A binder for this site on a nuclear transport factor 2 family protein from Acidobacteriota faced a mixed chemical problem. The surface, built mainly from helices and loops, set nonpolar side chains among threonines, lysines and glutamates. Covering the nonpolar groups could release ordered water, but any polar group buried with them would need a new partner.

Target sequence: MENQLSALHKFVETRNPEHLEALLADDVKFHSPFVWKPKEGKEITLATLTTVASVFEEFRYIREVIDGKNCVLEFEARIGVLTMRGVDIIEFNDEGKAVDFEVMIRPMNALEVVGTEMTKRLEAKGLV

Starting binder, a 63-residue minibinder with three helices: MSAFEEAVEDAHEEADEVDKSGKVTEDKIVKAAKKALKKARKRGLKSKKDLRMVLYQFTLSVF

All structures and outcomes described here were computed, and remain plausible predictions untested by measurement. Each variant was made from, and compared with, the best design so far, and every swap was in the binder.

## Variant 1: Phe63 to Tyr

The predicted effect of Phe63 to Tyr on binding was favorable. At the binder's C-terminus, both rings lay against target Thr48, Thr51 and Met118, although binder Thr59 lost contact with target Leu122. Tyrosine adds a hydroxyl to the same aromatic ring, which may suit a partly polar patch. Later models showed it hydrogen bonding to target Lys125, but that bond was not seen here. The swap was carried forward.

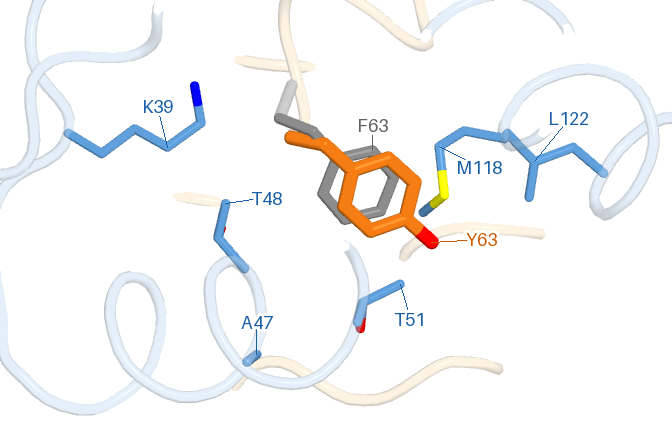
Phe63 to Tyr near target Thr48, Thr51 and Met118, with the old side chain in gray, the new one in orange and target residues in blue. Throughout, dashed lines are the polar contacts of just the one model drawn; the text follows the consensus of the predictions, so the two can differ.

## Variant 2: Glu13 to Lys, Asp19 to Val, Arg52 to Gln

With these three swaps, the binder was predicted to hold the target more strongly. In helix 1, position 13 had no lasting contact in either form. Asp19 had only grazed target Lys39, Glu40 and Ile44, whereas Val19 settled against Lys39 and Ile44. In helix 3, Gln52 gave up the arginine's salt bridge to target Glu123. Binder Tyr63 gained a backbone hydrogen bond to target Lys39, and binder Tyr56 lost contact with target Thr119. Replacing a carboxylate with a nonpolar group beside an isoleucine was a plausible source of the gain, but no swap was tested alone. All three were kept.

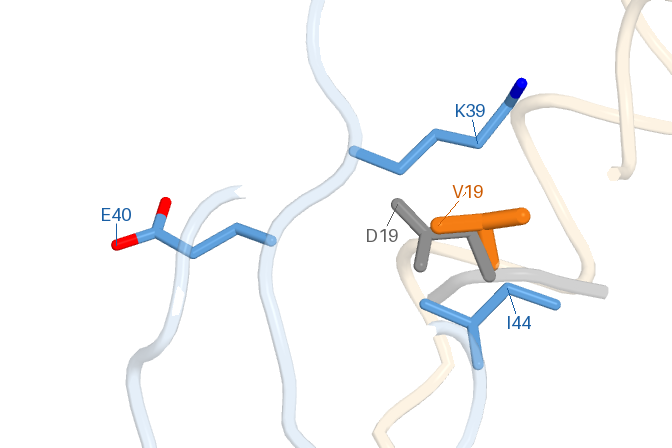
Asp19 to Val, with target Lys39, Glu40 and Ile44.

## Variant 3: Lys20 to Asp, Ile29 to Val, Tyr56 to Lys

This variant was predicted to bind less strongly. Asp20, in helix 1, removed a positive charge from beside target Lys37, and Val29, in helix 2, still touched target Leu122. In helix 3, Tyr56 had covered target Gly115 and Thr116; Lys56 stayed against Gly115, hydrogen bonded to Thr116 and formed a salt bridge with target Glu112. However, binder Thr59 lost its hydrogen bond to target Thr119, and contacts around target Leu127 were rearranged. Exposed charge pairs compete with water and may not have repaid the lost packing surface. The swaps were discarded.

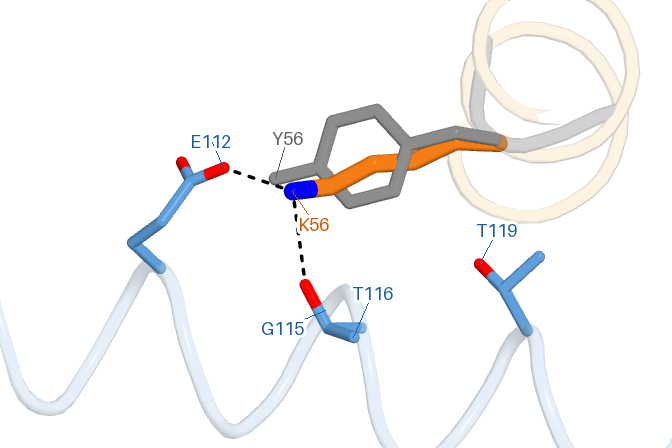
Tyr56 to Lys, with target Glu112, Gly115, Thr116 and Thr119.

## Variant 4: Glu26 to Asp

What Glu26 to Asp produced in the model was tighter binding. Both acids, in helix 2, rested against target Lys125 and formed a salt bridge with it, and binder Val30 now also reached target Gly126. Aspartate is one methylene shorter, so it may have held the same ion pair with less loss of flexibility while letting the helix sit closer. This became the best design so far.

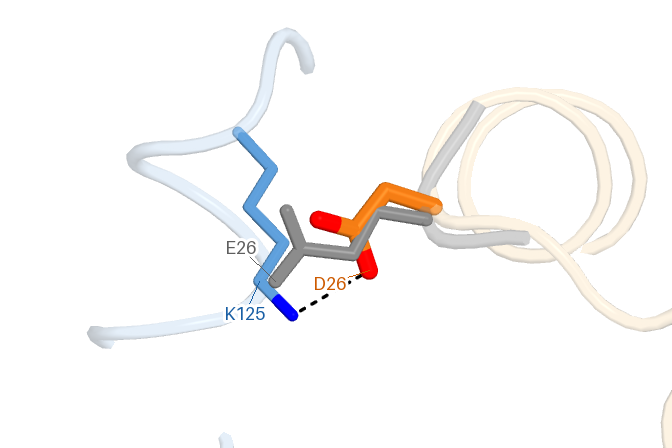
Glu26 to Asp, with target Lys125.

## Variant 5: Ser2 to Thr, His12 to Glu, Ser61 to Thr

Introduced together, these swaps left predicted binding about the same. Position 2, at the N-terminus, and position 12, in helix 1, had no persistent target contact before or after. Position 61, in helix 3, bonded to target Lys39 through its backbone, which threonine could do as well as serine. None was retained.

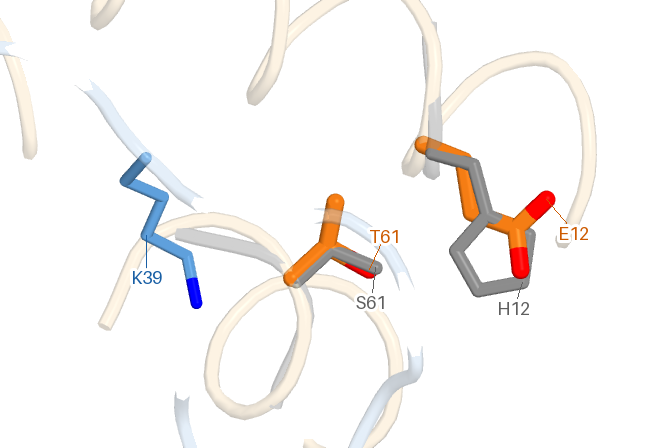
Ser61 to Thr and His12 to Glu, with target Lys39.

## Variant 6: Gln57 to Glu

Under Gln57 to Glu, the modelled interface became neither appreciably stronger nor weaker. Although it belonged to helix 3, which supplied much of the interface, neither side chain engaged the target steadily. The new charge apparently had nothing to attract or repel there, and Gln57 stayed.

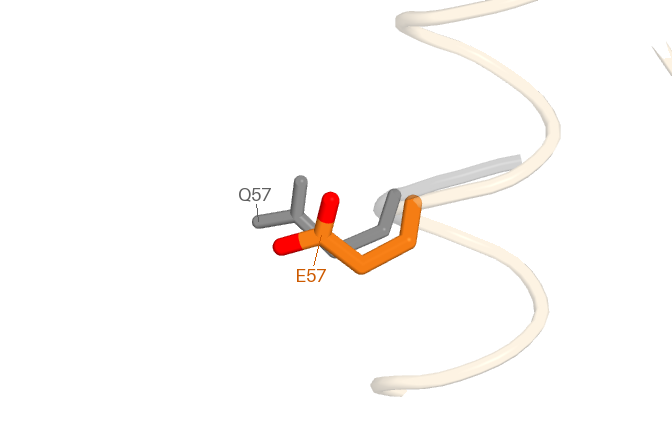
Gln57 to Glu, with no target residue close enough to be drawn.

## Variant 7: Val24 to Leu, Leu60 to Met, Ser61 to Gln

The computed effect of these swaps on binding was strongly unfavorable. Leu24, in the loop after helix 1, preserved the backbone hydrogen bond to target Glu43 and the contact with target Ile44. Gln61 kept its backbone bond to target Lys39. Met60, in helix 3, still met target Phe34 and also reached Gly115, but lost the leucine's backbone bond to Lys39. Binder Val19 and Tyr63 also let go of that lysine, and binder Thr59 lost its bond to target Thr119. The end of helix 3 seemed to have been unseated, though the responsible swap could not be identified. The variant was dropped.

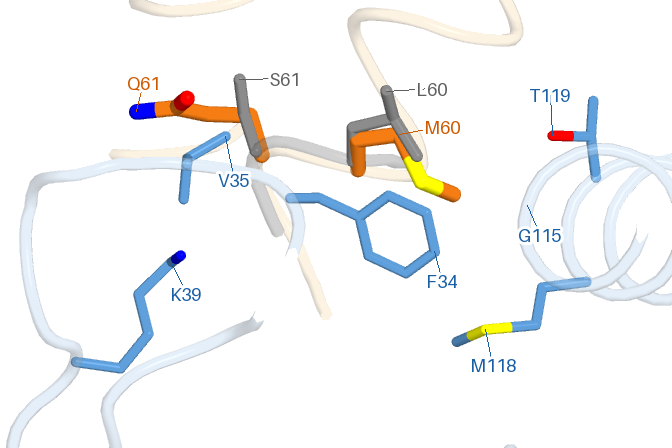
Leu60 to Met and Ser61 to Gln, with target Phe34, Lys39 and Gly115 among the surrounding residues.

## Variant 8: Gly22 to Ala, Ile29 to Val, Ser61 to Ala

Had it received these swaps, the best design so far would be expected to bind less strongly. Loop position 22 only brushed target Glu43 either way, Val29 touched target Leu122, and Ala61 retained the backbone bond to target Lys39. Binder Val62 and Tyr63 gained contacts with target Lys39 and Thr51, respectively, while binder Val30 left target Gly126. The contacts did not clearly explain the decline. Val29 had also appeared in variant 3, but was never isolated. The swaps were not kept.

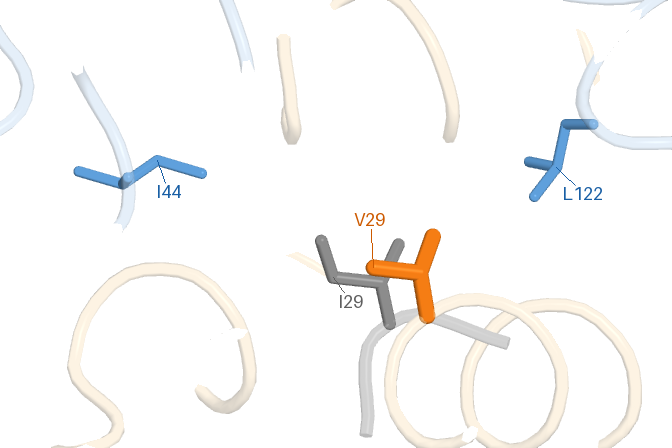
Ile29 to Val, with target Ile44 and Leu122.

## Variant 9: Ser2 to Thr

The Ser2 to Thr variant was predicted to bind about as strongly as its parent. Neither residue made a stable target contact, so the extra methyl group presumably made little difference, in agreement with variant 5. Ser2 remained.

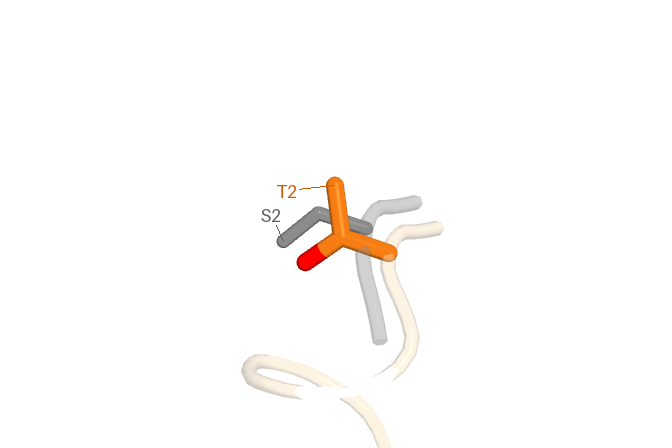
Ser2 to Thr, with no target residue near enough to be shown.

## Variant 10: Phe58 to Leu, Leu60 to Ser, Val62 to Leu

These three helix 3 swaps produced much weaker predicted binding. Phe58 had rested on target Leu122, a contact that Leu58 did not sustain. Ser60 remained beside target Phe34 but lost the backbone bond to target Lys39, and position 62 touched the target only lightly in either form. The binder shifted: its Asp16 moved onto target Lys39 and Ile44, and its Val24 lost target Glu43 and Ile44. Shrinking two hydrophobic side chains probably removed support for the original placement. The variant was set aside.

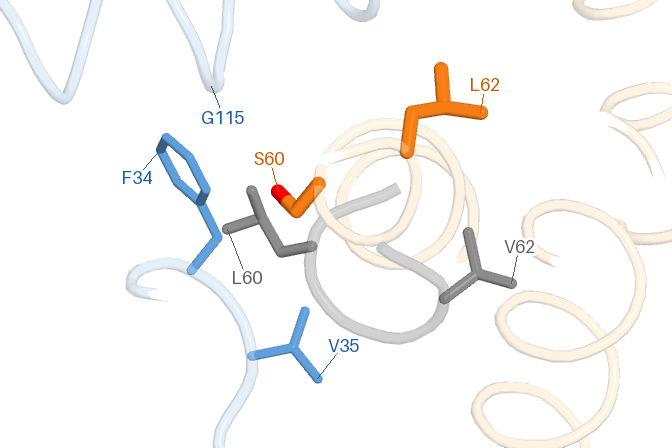
Leu60 to Ser and Val62 to Leu, with target Phe34, Val35 and Gly115.

## Variant 11: Val24 to Asn

Placed in the best design so far, Val24 to Asn impaired predicted binding. Asn24 kept the backbone bond to target Glu43 and lay against both Glu43 and Ile44, but binder Leu60 and Tyr63 lost their backbone bonds to target Lys39. A polar amide is costly to dehydrate against an isoleucine, which may explain the preference for valine. Val24 was retained.

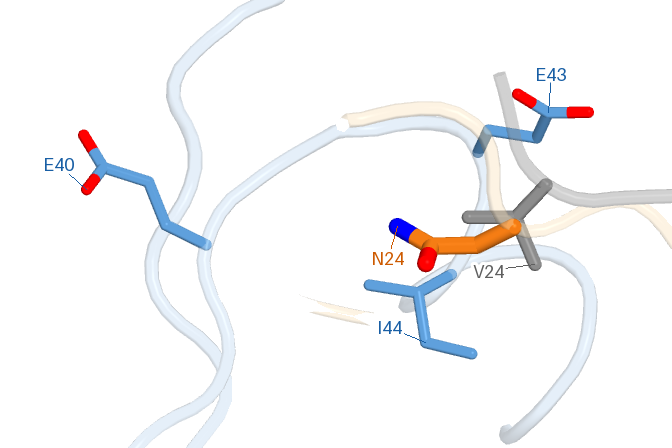
Val24 to Asn, with target Glu40, Glu43 and Ile44.

## Variant 12: Tyr56 to Phe, Ser61 to Tyr, Tyr63 to Phe

Under these swaps, the interface was predicted to weaken. Phe56 still covered target Gly115 and Thr116, and Tyr61 kept the backbone bond to target Lys39. Phe63 stayed on target Thr48 and Met118 and added Ile44 and Ala47, but lost the tyrosine's hydrogen bond to Lys125 and its backbone bond to Lys39. Binder Leu60 lost its bond to Lys39 too. The result agreed with the preference for Tyr63 in variant 1, although the other swaps could have contributed. None was adopted.

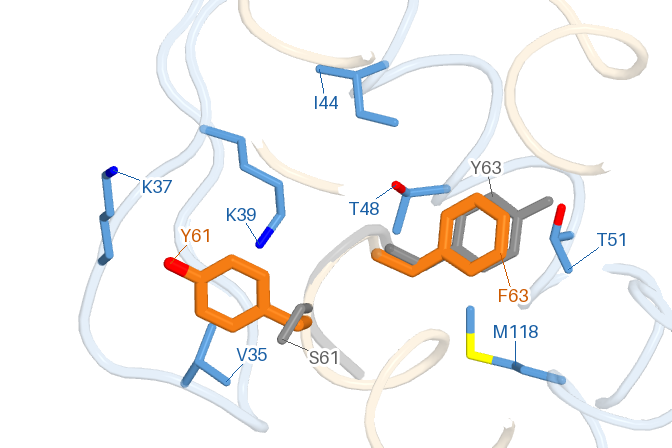
Tyr63 to Phe and Ser61 to Tyr, with target Lys39, Ile44, Thr48 and Met118 among the residues drawn.

## Variant 13: Ser61 to Thr

The predicted effect of Ser61 to Thr was essentially null. The backbone bond to target Lys39 persisted, as in variant 5. Hydrogen bonds from binder Gln52 to target Glu123 and from binder Leu60 to target Lys39 disappeared, so neither seemed decisive by itself. Ser61 was left in place.

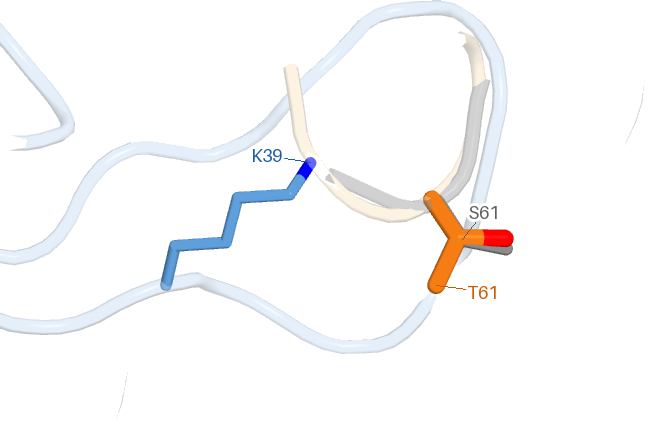
Ser61 to Thr, with target Lys39.

## Variant 14: Asp26 to Asn, Leu60 to Pro, Tyr63 to Lys

Edited in this way, the binder was predicted to bind far less strongly. No reliable bound arrangement emerged, so new contacts could not be assigned. Asn26 lacked the charge that had paired with target Lys125, and Lys63 lacked the ring that had covered target Thr48 and Met118. Proline, with no backbone amide hydrogen, could have distorted helix 3 where Leu60 had met target Phe34. Any of these might have contributed, and all were discarded.

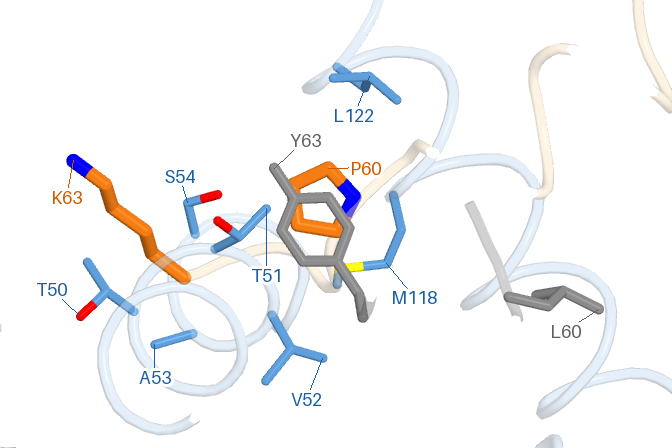
Tyr63 to Lys and Leu60 to Pro, overlaid on the earlier design's pose, with target Thr51, Met118 and Leu122 among the residues drawn.

## Variant 15: Leu55 to Tyr

The Leu55 to Tyr variant was expected to bind much less strongly. Leu55, in helix 3, had fitted against target Thr119, Glu123 and Leu127. Tyr55 kept the first two, reached target Leu122 and hydrogen bonded to the backbones of Leu122 and Glu123. Yet it lost Leu127, as did binder Ala33 and Lys34. The larger ring probably displaced that target leucine from its hydrophobic seat, a cost the new bonds did not offset. Leu55 stayed.

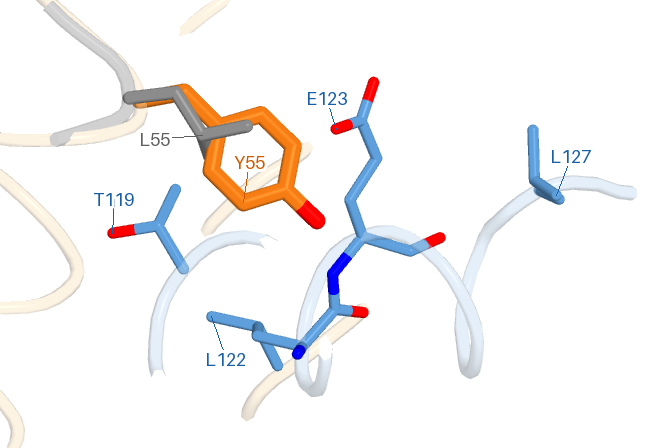
Leu55 to Tyr, with target Thr119, Leu122, Glu123 and Leu127.

## Variant 16: Val30 to Leu

What Val30 to Leu yielded was weaker predicted binding. Both side chains, in helix 2, touched target Lys125, Gly126 and Leu127, so the contacts offered no explanation. The longer leucine may simply have fitted less well against this loop. The swap was not carried forward.

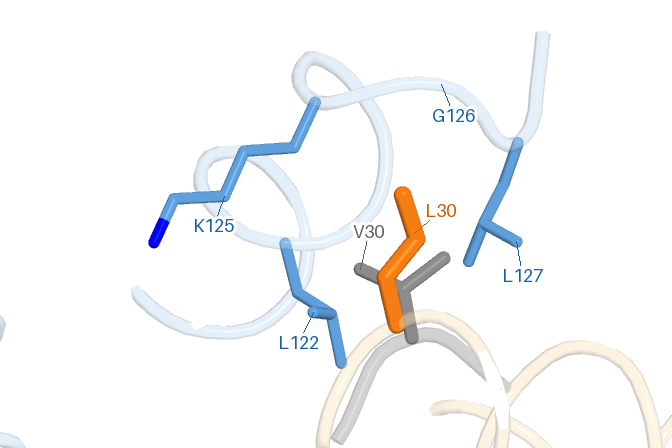
Val30 to Leu, with target Leu122, Lys125, Gly126 and Leu127.

## Variant 17: Thr59 to Phe

Swapped into the best design so far, Thr59 to Phe severely impaired predicted binding. Thr59, in helix 3, had nestled against target Met118 and Thr119 and hydrogen bonded to the latter. With phenylalanine, the binder found no dependable position on the target. The ring could not supply that bond and was probably too large for the space between the helices. Thr59 was kept.

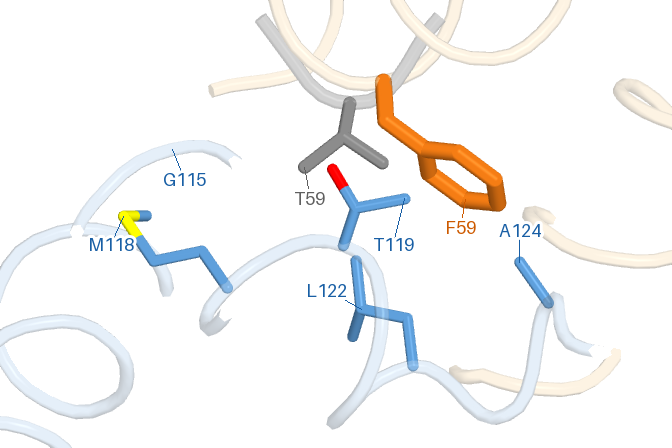
Thr59 to Phe, with target Gly115, Met118, Thr119 and Leu122 as the main residues drawn.

## Variant 18: Gly22 to Asn, Ala33 to Leu, Leu60 to Arg

Under these swaps, the modelled interface became far weaker. Asn22, like glycine, only skimmed target Glu43. Arg60 preserved the contacts with target Phe34 and Lys39 and added a hydrogen bond to the Phe34 backbone. In helix 2, Ala33 had touched target Leu127, whereas Leu33 met Leu122, and binder Lys34 and Leu55 also lost Leu127. This resembled variant 15 and suggested crowding, although the charge at position 60 could also have been costly. The variant was dropped.

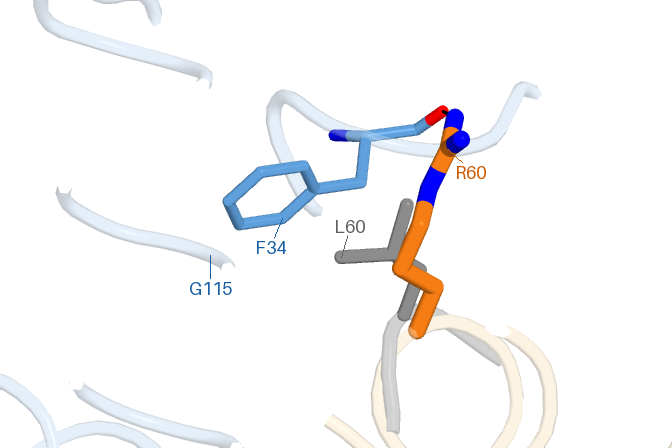
Leu60 to Arg, with target Phe34 and Gly115.

## Variant 19: Val30 to Phe, Tyr56 to Arg, Leu60 to Arg

The computed effect of these swaps was strongly unfavorable. Phe30 retained target Lys125 and Leu127 but lost Gly126, while binder Asp26 lost its salt bridge to Lys125 and binder Ala33 left Leu127. Binder Leu37 and Arg41 met Leu127 instead. Arg56 made only glancing contact with target Thr116 and Thr119, leaving Gly115, and Arg60 kept target Phe34 and Lys39. Bulk at position 30 may have pushed helix 2 away, consistent with variant 16, but the arginines' share was unknown. The swaps were discarded.

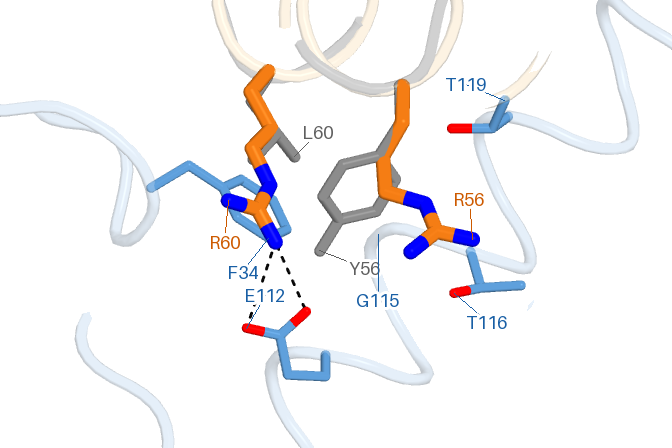
Leu60 to Arg and Tyr56 to Arg, with target Phe34, Glu112, Gly115, Thr116 and Thr119.

## The final design and the target's preferences

Variant 4 was the best design overall. It carried Glu13 to Lys, Asp19 to Val, Glu26 to Asp, Arg52 to Gln and Phe63 to Tyr, had a confidently modelled interface, and was predicted to bind far better than the starting binder.

Final sequence: MSAFEEAVEDAHKEADEVVKSGKVTDDKIVKAAKKALKKARKRGLKSKKDLQMVLYQFTLSVY

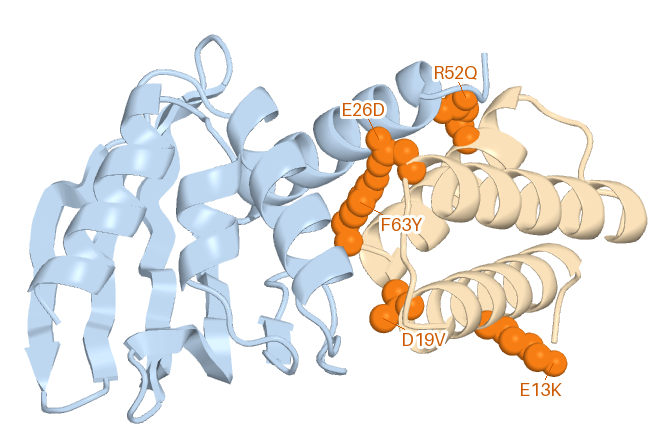
The final complex, with the target in pale blue, the binder in pale orange and side chains differing from the start as orange spheres.

The predictions favored a closely fitted helix 3. Single swaps supported leucine at binder position 55 against target Leu127, a small hydrogen-bonding threonine at 59 against target Met118 and Thr119, and tyrosine at 63 over target Thr48 and Met118. Combined swaps gave less direct support for binder Tyr56 over target Gly115 and Thr116, and for binder Phe58 on target Leu122. Every variant replacing binder Leu60, beside target Phe34, fared far worse, though always with other swaps present.

Elsewhere, the predictions favored a short acid at binder position 26 for target Lys125, and compact nonpolar residues at 24 and probably 19 for target Ile44, and at 30 and probably 33 for target Leu127. Binder positions 2, 12, 57 and 61 tolerated the swaps in variants 5, 6, 9 and 13. The changes to avoid were added bulk at 30, 55 or 59, a polar side chain at 24, and trading fitted hydrophobic contacts for extra hydrogen bonds or salt bridges.